# Changes to a nanobody against a Clostridium STAS-like domain-containing protein

The target was a STAS-like domain-containing protein from an unclassified Clostridium.

Target sequence: MENEIKLFDVISSNNAETPTQGDLAYNEILPIIRDFLVKEKRFYINFENINNITTAFLNNSIGKLFFELDGKKLEELMAFRGFVNQSQVKTLRHSIANAISLSRVNYKKVSN

Starting nanobody, numbered sequentially along the chain: EVQLVESGGGLVQAGGSLRLSCVASGIDLDLLMLAWYRQPPGNERDWVATILGEEPNYADSVKGRFTVSRDNAKNTLYLQMNSLEPEDTATYYCWDQVEQIWGQGTLVTVSS

A model of the two together, with the target as the first chain:
């Protein structure tokens, strides 16, 4: 509970639908999450009061974290809660899996 | 309604192997974002492995010795533990990163 990001408080909306909302959410949560990773603290992204979620929003908010931060630590320390249905969970799972896959491909280009 | 039940723990000599199981009920396994944790006696729970993308991530202390796999037909996640050391002694937990549900744990004791 102490280490929690309430998505509703971040976007001030019941609907998490657009890439622009995603970018704005990302900019707000990034420094908070970076601090959790540095301190090696488990944290939760809370989806309470979010009625609609799209992959467009999730890719630009949570998915982008995997390109900026340590993906191994994100997989270890980041968890989720407060979903209203399993469809939202499935959407999140797909966005995260894609972000992990794409960010690992980019590791092969780091040396250049 | 979602439940996770671990089994397969026991007493094993150093250098030995064990295979742990985590059976999910109330939800299909591939709708879960599962991780393995362990709690050594008198200590906090430590992350062992996560499978969110195509390849599992492992804690450095178990990499190369532990392998995660799944059997969707049995709705079961496995943790194959090889080359066990006394420091691997712990209660092992299966955890869902989305619903934040823990299994009851299964005790692994590795004797020297």
């Amino acid at each position: 509970m102490e280490n929690e990001i309430k998505l509703f408080d971040v976007i001030s909306s019941n609907n998490a639908e657009t890439p622009t909302q995603g970018d704005l959410a990302y900019n707000e949560i990034l420094p908070i999450i970076r601090d959790f990773l540095v301190k090696e603290k488990r944290f939760y992204i809370n989806f309470e009061n979010i009625n609609n979620i799209t992959t467009a929003f999730l890719n630009n908010s949570i998915g982008k974290l995997f390109f900026e931060l340590d993906g191994k630590k994100l997989e270890e320390l980041m968890a989720f809660r407060g979903f209203v249905n399993q469809s939202q969970v499935k959407t999140l799972r797909h966005s995260i899996a894609n972000a992990i896959s794409l960010s690992r491909v980019n590791y092969k280009k780091v040396s250049n | 309604e979602v439940q996770l039940v671990e089994s397969g723990g026991g007493l094993v000599q150093a250098g030995g192997s064990l295979r742990l199981s985590c059976v999910a009920s109330g939800i299909d396994l591939d709708l879960l974002m599962l991780a393995w944790y362990r709690q050594p006696p008198g200590n906090e729970r430590d992350w062992v492995a996560t499978i969110l993308g195509e390849e599992p991530n492992y804690a450095d202390s178990v990499k190369g010795r532990f392998t995660v796999s799944r059997d969707n037909a049995k709705n079961t996640l496995y943790l194959q533990m090889n080359s066990l050391e006394p420091e691997d002694t712990a209660t092992y937990y299966c955890w869902d990163q989305v619903e934040q549900i823990w299994g009851q744990g299964t005790l692994v004791t590795v004797s020297s």

The structures and outcomes described here are computed predictions, and none was tested experimentally.

## Asn57Tyr/Gln100Glu

After Asn57Tyr/Gln100Glu, the predicted affinity was far lower than that of the starting sequence, which remained the parent. In CDR2, Asn57 had rested against target Lys72 and hydrogen-bonded to target Glu75. In CDR3, Gln100 had lain against the target's Tyr44 and Arg81 and bonded to its Phe80 backbone. The mutant could not be placed reliably on the target, and neither change could be singled out.

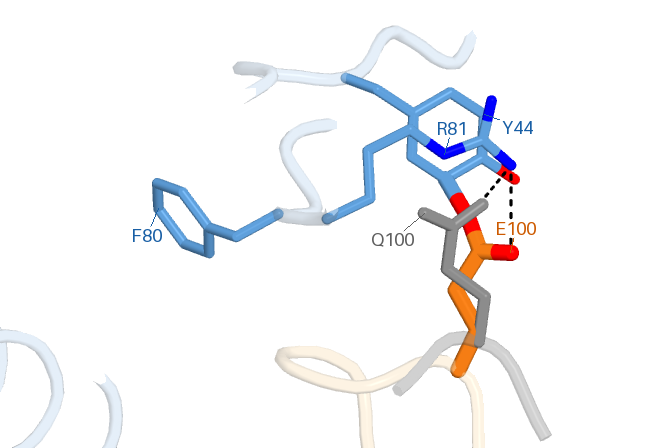
Gln100Glu beside target Tyr44, Phe80 and Arg81, with the old side chain in gray, the new one in orange and target residues in blue. These views use one predicted model apiece and draw its polar contacts as dashes; the text counts only contacts that most of the models share.

## Leu32Ile/Gln97Lys/Gln100Asp

After Leu32Ile/Gln97Lys/Gln100Asp, the binder was predicted to bind tighter, and this mutant became the parent sequence. In CDR3, Lys97 kept glutamine's hydrogen bonds to the target backbone at Glu75, Met78 and Phe80, and also reached that of Glu76. Asp100 gave up the bond to target Phe80 but hydrogen-bonded to target Tyr44 and formed a salt bridge with target Arg81. Residue 32, in CDR1, only grazed target Arg93 before and after.

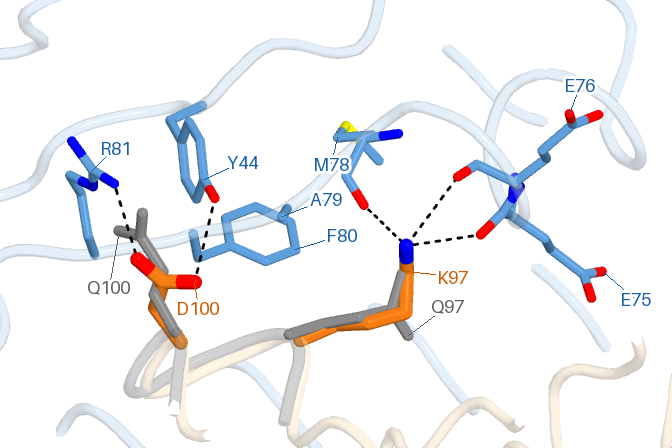
Gln97Lys and Gln100Asp with target Tyr44, Glu75, Glu76, Met78, Phe80 and Arg81.

## Lys97Gln

When Lys97Gln was introduced, predicted binding weakened, so Lys97 stayed. This reversion isolated position 97: glutamine still bonded to the target backbone at Glu75, Met78 and Phe80, but no longer at Glu76. Lysine's positive tip probably suited the backbone carbonyls exposed where this target helix ends.

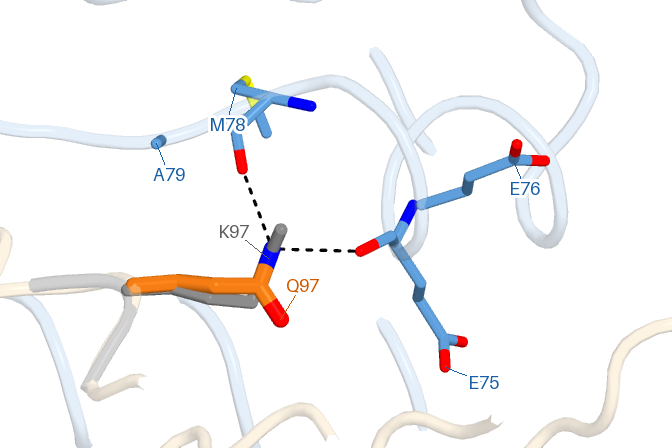
Lys97Gln beside target Glu75, Glu76, Met78 and Ala79.

## Glu54Gly/Glu55Asn/Asp100Gly

Where Glu54Gly/Glu55Asn/Asp100Gly was made, the computed affinity fell steeply, and the parent sequence was kept. In CDR2, Glu54 had made no lasting contact, while Glu55 had formed a salt bridge and a backbone hydrogen bond with target Arg104. Glycine could not supply the side chain that Asp100 had offered target Tyr44 and Arg81. That was a plausible cause, but no dependable complex emerged to support it.

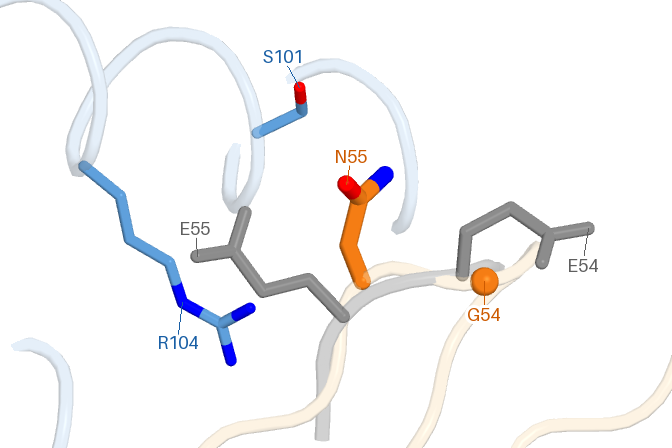
Glu54Gly and Glu55Asn near target Ser101 and Arg104.

## Ile32Ala/Glu55Ser

With Ile32Ala/Glu55Ser, the binder was expected to bind more tightly, and both changes were carried forward. Ala32, like isoleucine, only brushed target Arg93. Ser55 lost glutamate's bonds to target Arg104, and binder Leu31 came away from target Arg93. These contacts did not explain the gain, though they suggested that the Arg104 salt bridge was dispensable.

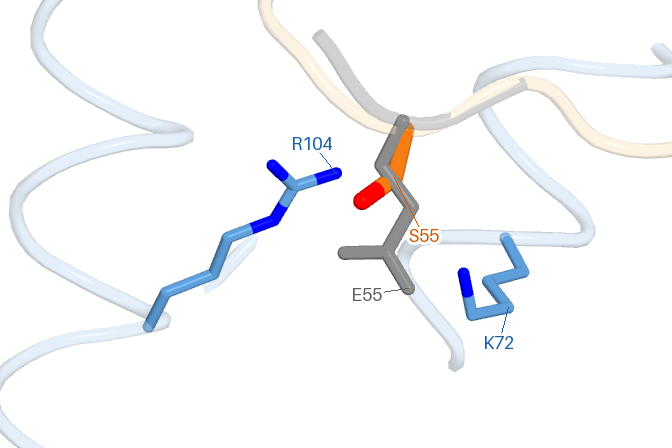
Glu55Ser with target Lys72 and Arg104, the old binder superimposed on the new pose.

## Leu52Arg/Glu99Met

After Leu52Arg/Glu99Met, the modelled affinity was much lower, and the mutant was dropped. Leu52, in CDR2, had sat against target Glu75 and Ile100. Glu99, in CDR3, had hydrogen-bonded to the target's Gln86, touched its Val89 and paired with its Arg93. The mutant's position on the target was uncertain. Putting a charge beside a nonpolar surface and removing a salt bridge could each have hurt.

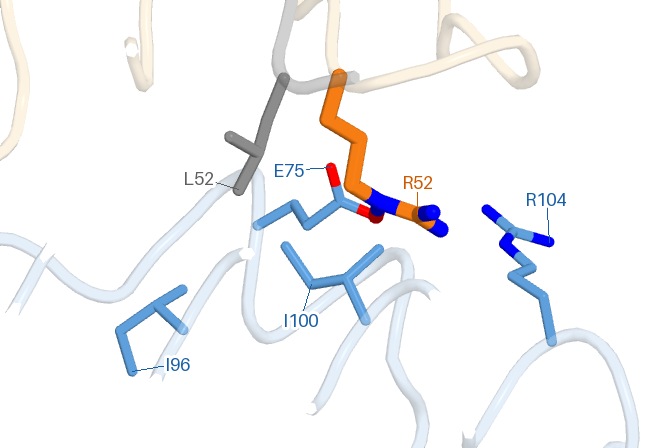
Leu52Arg among target Glu75, Ile96, Ile100 and Arg104.

## Leu52Phe/Asn57Asp/Glu99Tyr

After Leu52Phe/Asn57Asp/Glu99Tyr, the binder was predicted to bind far more loosely, and the parent sequence stood. Phe52 kept leucine's contacts and reached target Ile96. Asp57 gained a salt bridge to target Arg104, but replaced the hydrogen bond to target Glu75 with a close approach of like charges. Tyr99 lost the polar links to target Gln86 and Arg93. The altered charges may have outweighed any added packing, although the changes were not separated.

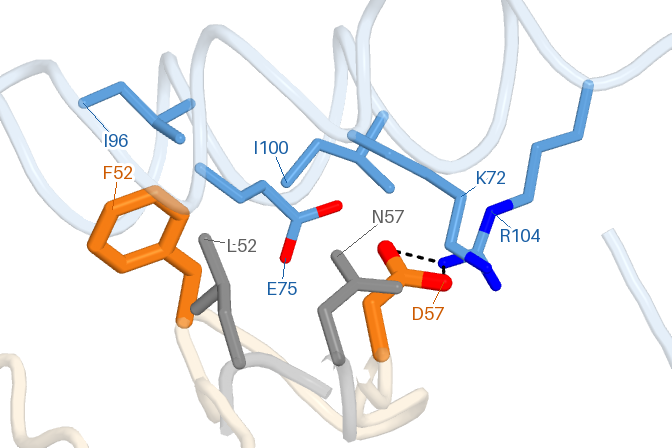
Leu52Phe and Asn57Asp with target Lys72, Glu75, Ile96, Ile100 and Arg104.

## Met33Phe

When Met33Phe was introduced, predicted binding improved, and Phe33 joined the parent sequence. In CDR1, methionine had only skimmed target Glu75, Met78, Phe80 and Arg93. Phenylalanine settled against target Glu75 and Phe80, while binder Leu52 gained contact with target Ile96. The rigid ring probably filled this largely nonpolar space better than the flexible methionine.

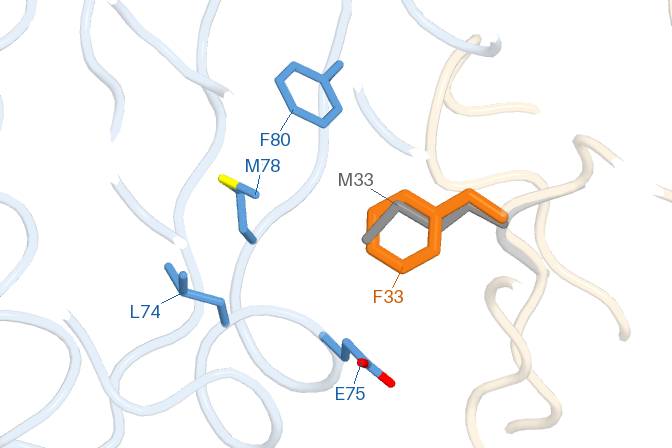
Met33Phe beside target Leu74, Glu75, Met78 and Phe80.

## Asp100Pro

Where Asp100Pro was made, the predicted affinity dropped sharply, so Asp100 was retained. Aspartate had hydrogen-bonded to target Tyr44 and formed a salt bridge with target Arg81, whereas proline made only glancing contact with target Tyr44 and Phe80. The lost polar bonds were the likely cause, though proline may also have constrained the CDR3 backbone.

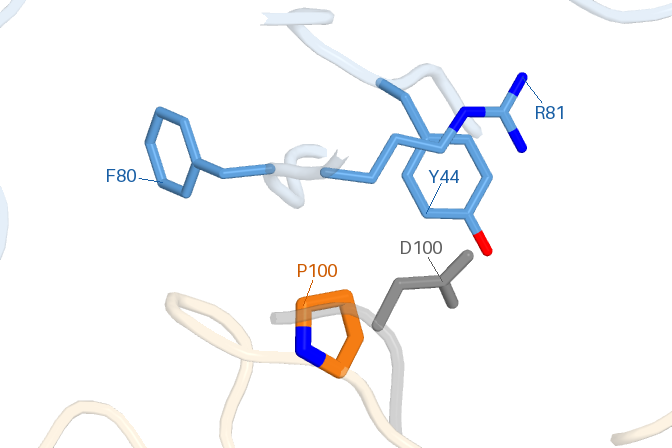
Asp100Pro beside target Tyr44, Phe80 and Arg81.

## Pro56Ile

With Pro56Ile, the binder was expected to bind more tightly, and the mutant became the parent sequence. Neither residue at this CDR2 position made steady contact with the target. Elsewhere, binder Phe33 gained contact with target Ile96, binder Leu52 reached target Phe66, and binder Ser55 hydrogen-bonded to target Glu75. Removing proline may have let the loop settle more closely against the target.

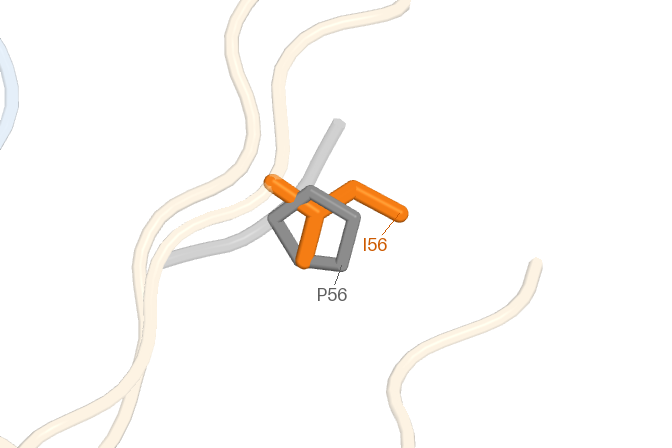
Pro56Ile, with no target residue near enough to be drawn.

## Leu52Phe/Ser55Gly

After Leu52Phe/Ser55Gly, the computed affinity was far lower, and neither change was kept. Leu52 had fitted among target Phe66, Glu75, Ile96 and Ile100. Phenylalanine lost target Phe66 and Ile96 and met target Arg104 instead. Gly55 lacked serine's hydrogen bond to target Glu75, and binder Val98 parted from target Phe83. Either a poorly fitting ring or the missing hydroxyl could have been responsible.

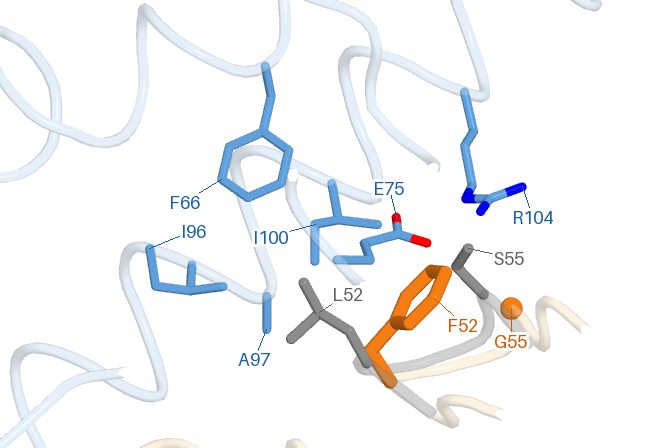
Leu52Phe and Ser55Gly with target Phe66, Glu75, Ile96, Ile100 and Arg104.

## Val98Glu

After Val98Glu, the binder was predicted to bind much more loosely, so Val98 stayed. This CDR3 valine had nestled against target Phe83, Leu92 and Arg93. Glutamate formed a salt bridge with the target's Arg93 and touched its Val89, but left its Phe83 and Leu92. Contacts also shifted in CDR1, and binder Leu52 lost target Phe66. The new ion pair apparently could not repay the cost of putting a charge at a hydrophobic patch.

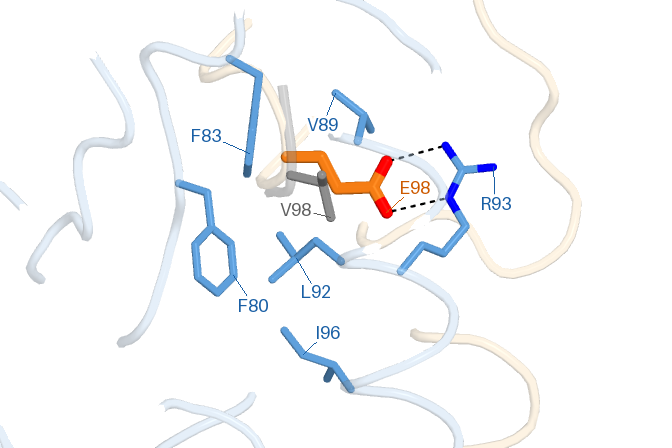
Val98Glu among target Phe80, Phe83, Val89, Leu92, Arg93 and Ile96.

## Thr50Lys

When Thr50Lys was introduced, predicted binding weakened greatly, and the change was discarded. Thr50, in CDR2, had lain against target Glu75. Although lysine might seem a natural partner for that acid, the mutant gave no trustworthy binding arrangement. The long, charged side chain may not have fitted the space that threonine occupied.

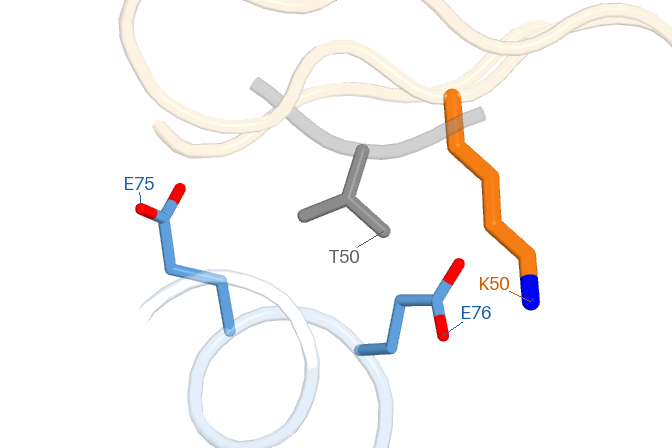
Thr50Lys beside target Glu75 and Glu76.

## Phe33Ile/Thr50Ser/Asp100Glu

Where Phe33Ile/Thr50Ser/Asp100Glu was made, the modelled affinity fell far below that of the parent sequence, which was kept. Ile33 touched the target's Arg93 and Ile96 but lost its Glu75, Met78 and Phe80. Ser50 stayed against target Glu75 and bonded to its backbone. Glu100 preserved the salt bridge to target Arg81, yet lost the hydrogen bond to target Tyr44 and approached the like-charged target Glu2. Both the missing ring and the longer acid were plausible causes.

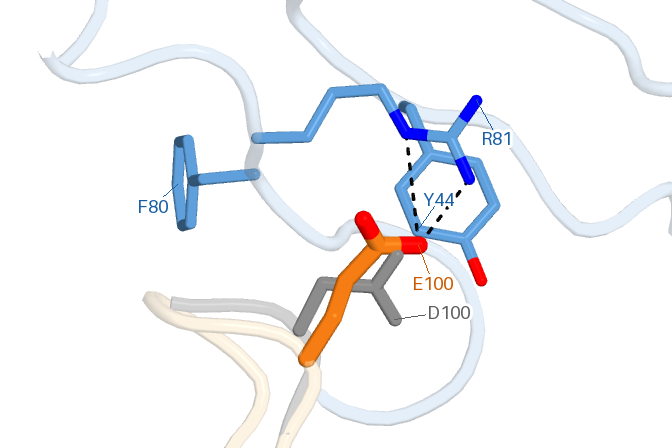
Asp100Glu beside target Tyr44, Phe80 and Arg81.

## Asp96Trp/Glu99Met

With Asp96Trp/Glu99Met, the binder was expected to bind far less tightly, and the mutant was set aside. In CDR3, Asp96 had formed a salt bridge with target Arg93, while Glu99 had hydrogen-bonded to target Gln86 and touched target Val89. No reliable complex was obtained. Replacing both acids with nonpolar residues probably spoiled the match to this helix's polar side chains, though their separate effects were unknown.

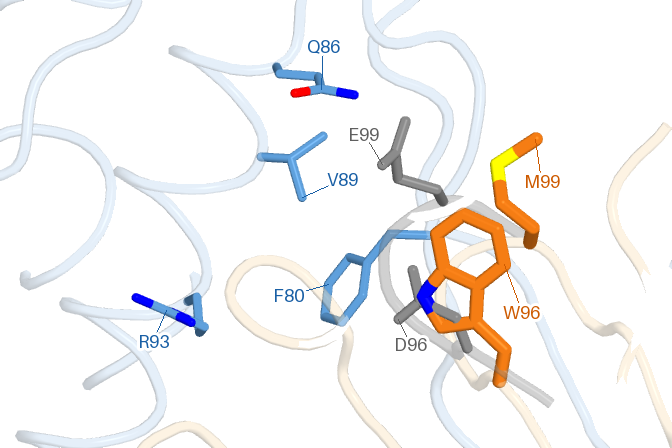
Asp96Trp and Glu99Met with target Phe80, Gln86, Val89 and Arg93.

## Leu52Met

After Leu52Met, the predicted affinity was lower, so Leu52 was retained. Methionine still met target Glu75 and Ile100 but missed target Phe66 and Ile96. Binder Phe33 also shifted from target Glu75 and Phe80 to target Arg93 and Ala97. Hydrophobicity alone therefore seemed insufficient, and leucine's branched shape may have helped to seat the nearby ring.

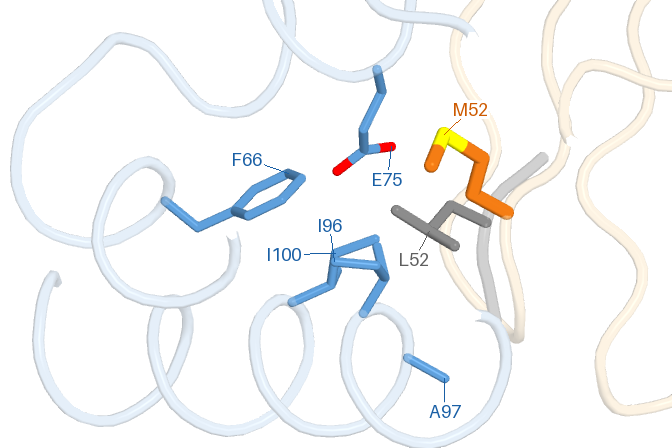
Leu52Met among target Phe66, Glu75, Ile96, Ala97 and Ile100.

## Leu32Ala/Met33Phe/Glu55Ser/Pro56Ile/Gln97Lys/Gln100Asp

The best design overall was the parent sequence reached with Pro56Ile, which carried these accumulated changes. It was predicted to bind far better than the starting nanobody, and its interface was modelled with confidence.

Final sequence: EVQLVESGGGLVQAGGSLRLSCVASGIDLDLAFLAWYRQPPGNERDWVATILGESINYADSVKGRFTVSRDNAKNTLYLQMNSLEPEDTATYYCWDKVEDIWGQGTLVTVSS

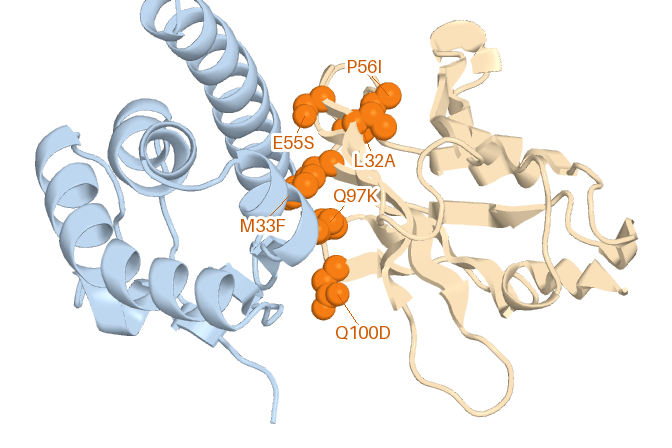
The whole final complex, with the target in pale blue, the binder in pale orange and side chains that differ from the start as orange spheres.

In CDR3, the predictions favored lysine at 97 to bond with the target backbone around Glu76, and a compact hydrophobic valine at 98 against target Phe83 and Leu92. At 100 they favored aspartate, a short acid that bonded to both Tyr44 and Arg81 of the target. Acids at binder positions 96 and 99, facing target Arg93 and Gln86, also appeared useful, though only combined changes tested them.

In CDR1 and CDR2, the predictions favored an aromatic ring at 33 against target Phe80, and leucine at 52 among target Phe66, Ile96 and Ile100. Small, neutral polar residues at binder positions 50, 55 and 57 appeared to suit target Glu75, and isoleucine was preferred to proline at binder position 56.

On the evidence of single changes, the binder residues to avoid were lysine at 50, glutamate at 98 and proline at 100, and less severely methionine at 52 and glutamine at 97. The predictions also disfavored mutants with arginine or phenylalanine at 52, tyrosine or aspartate at 57, or glutamate or glycine at 100, although each of those came with other changes.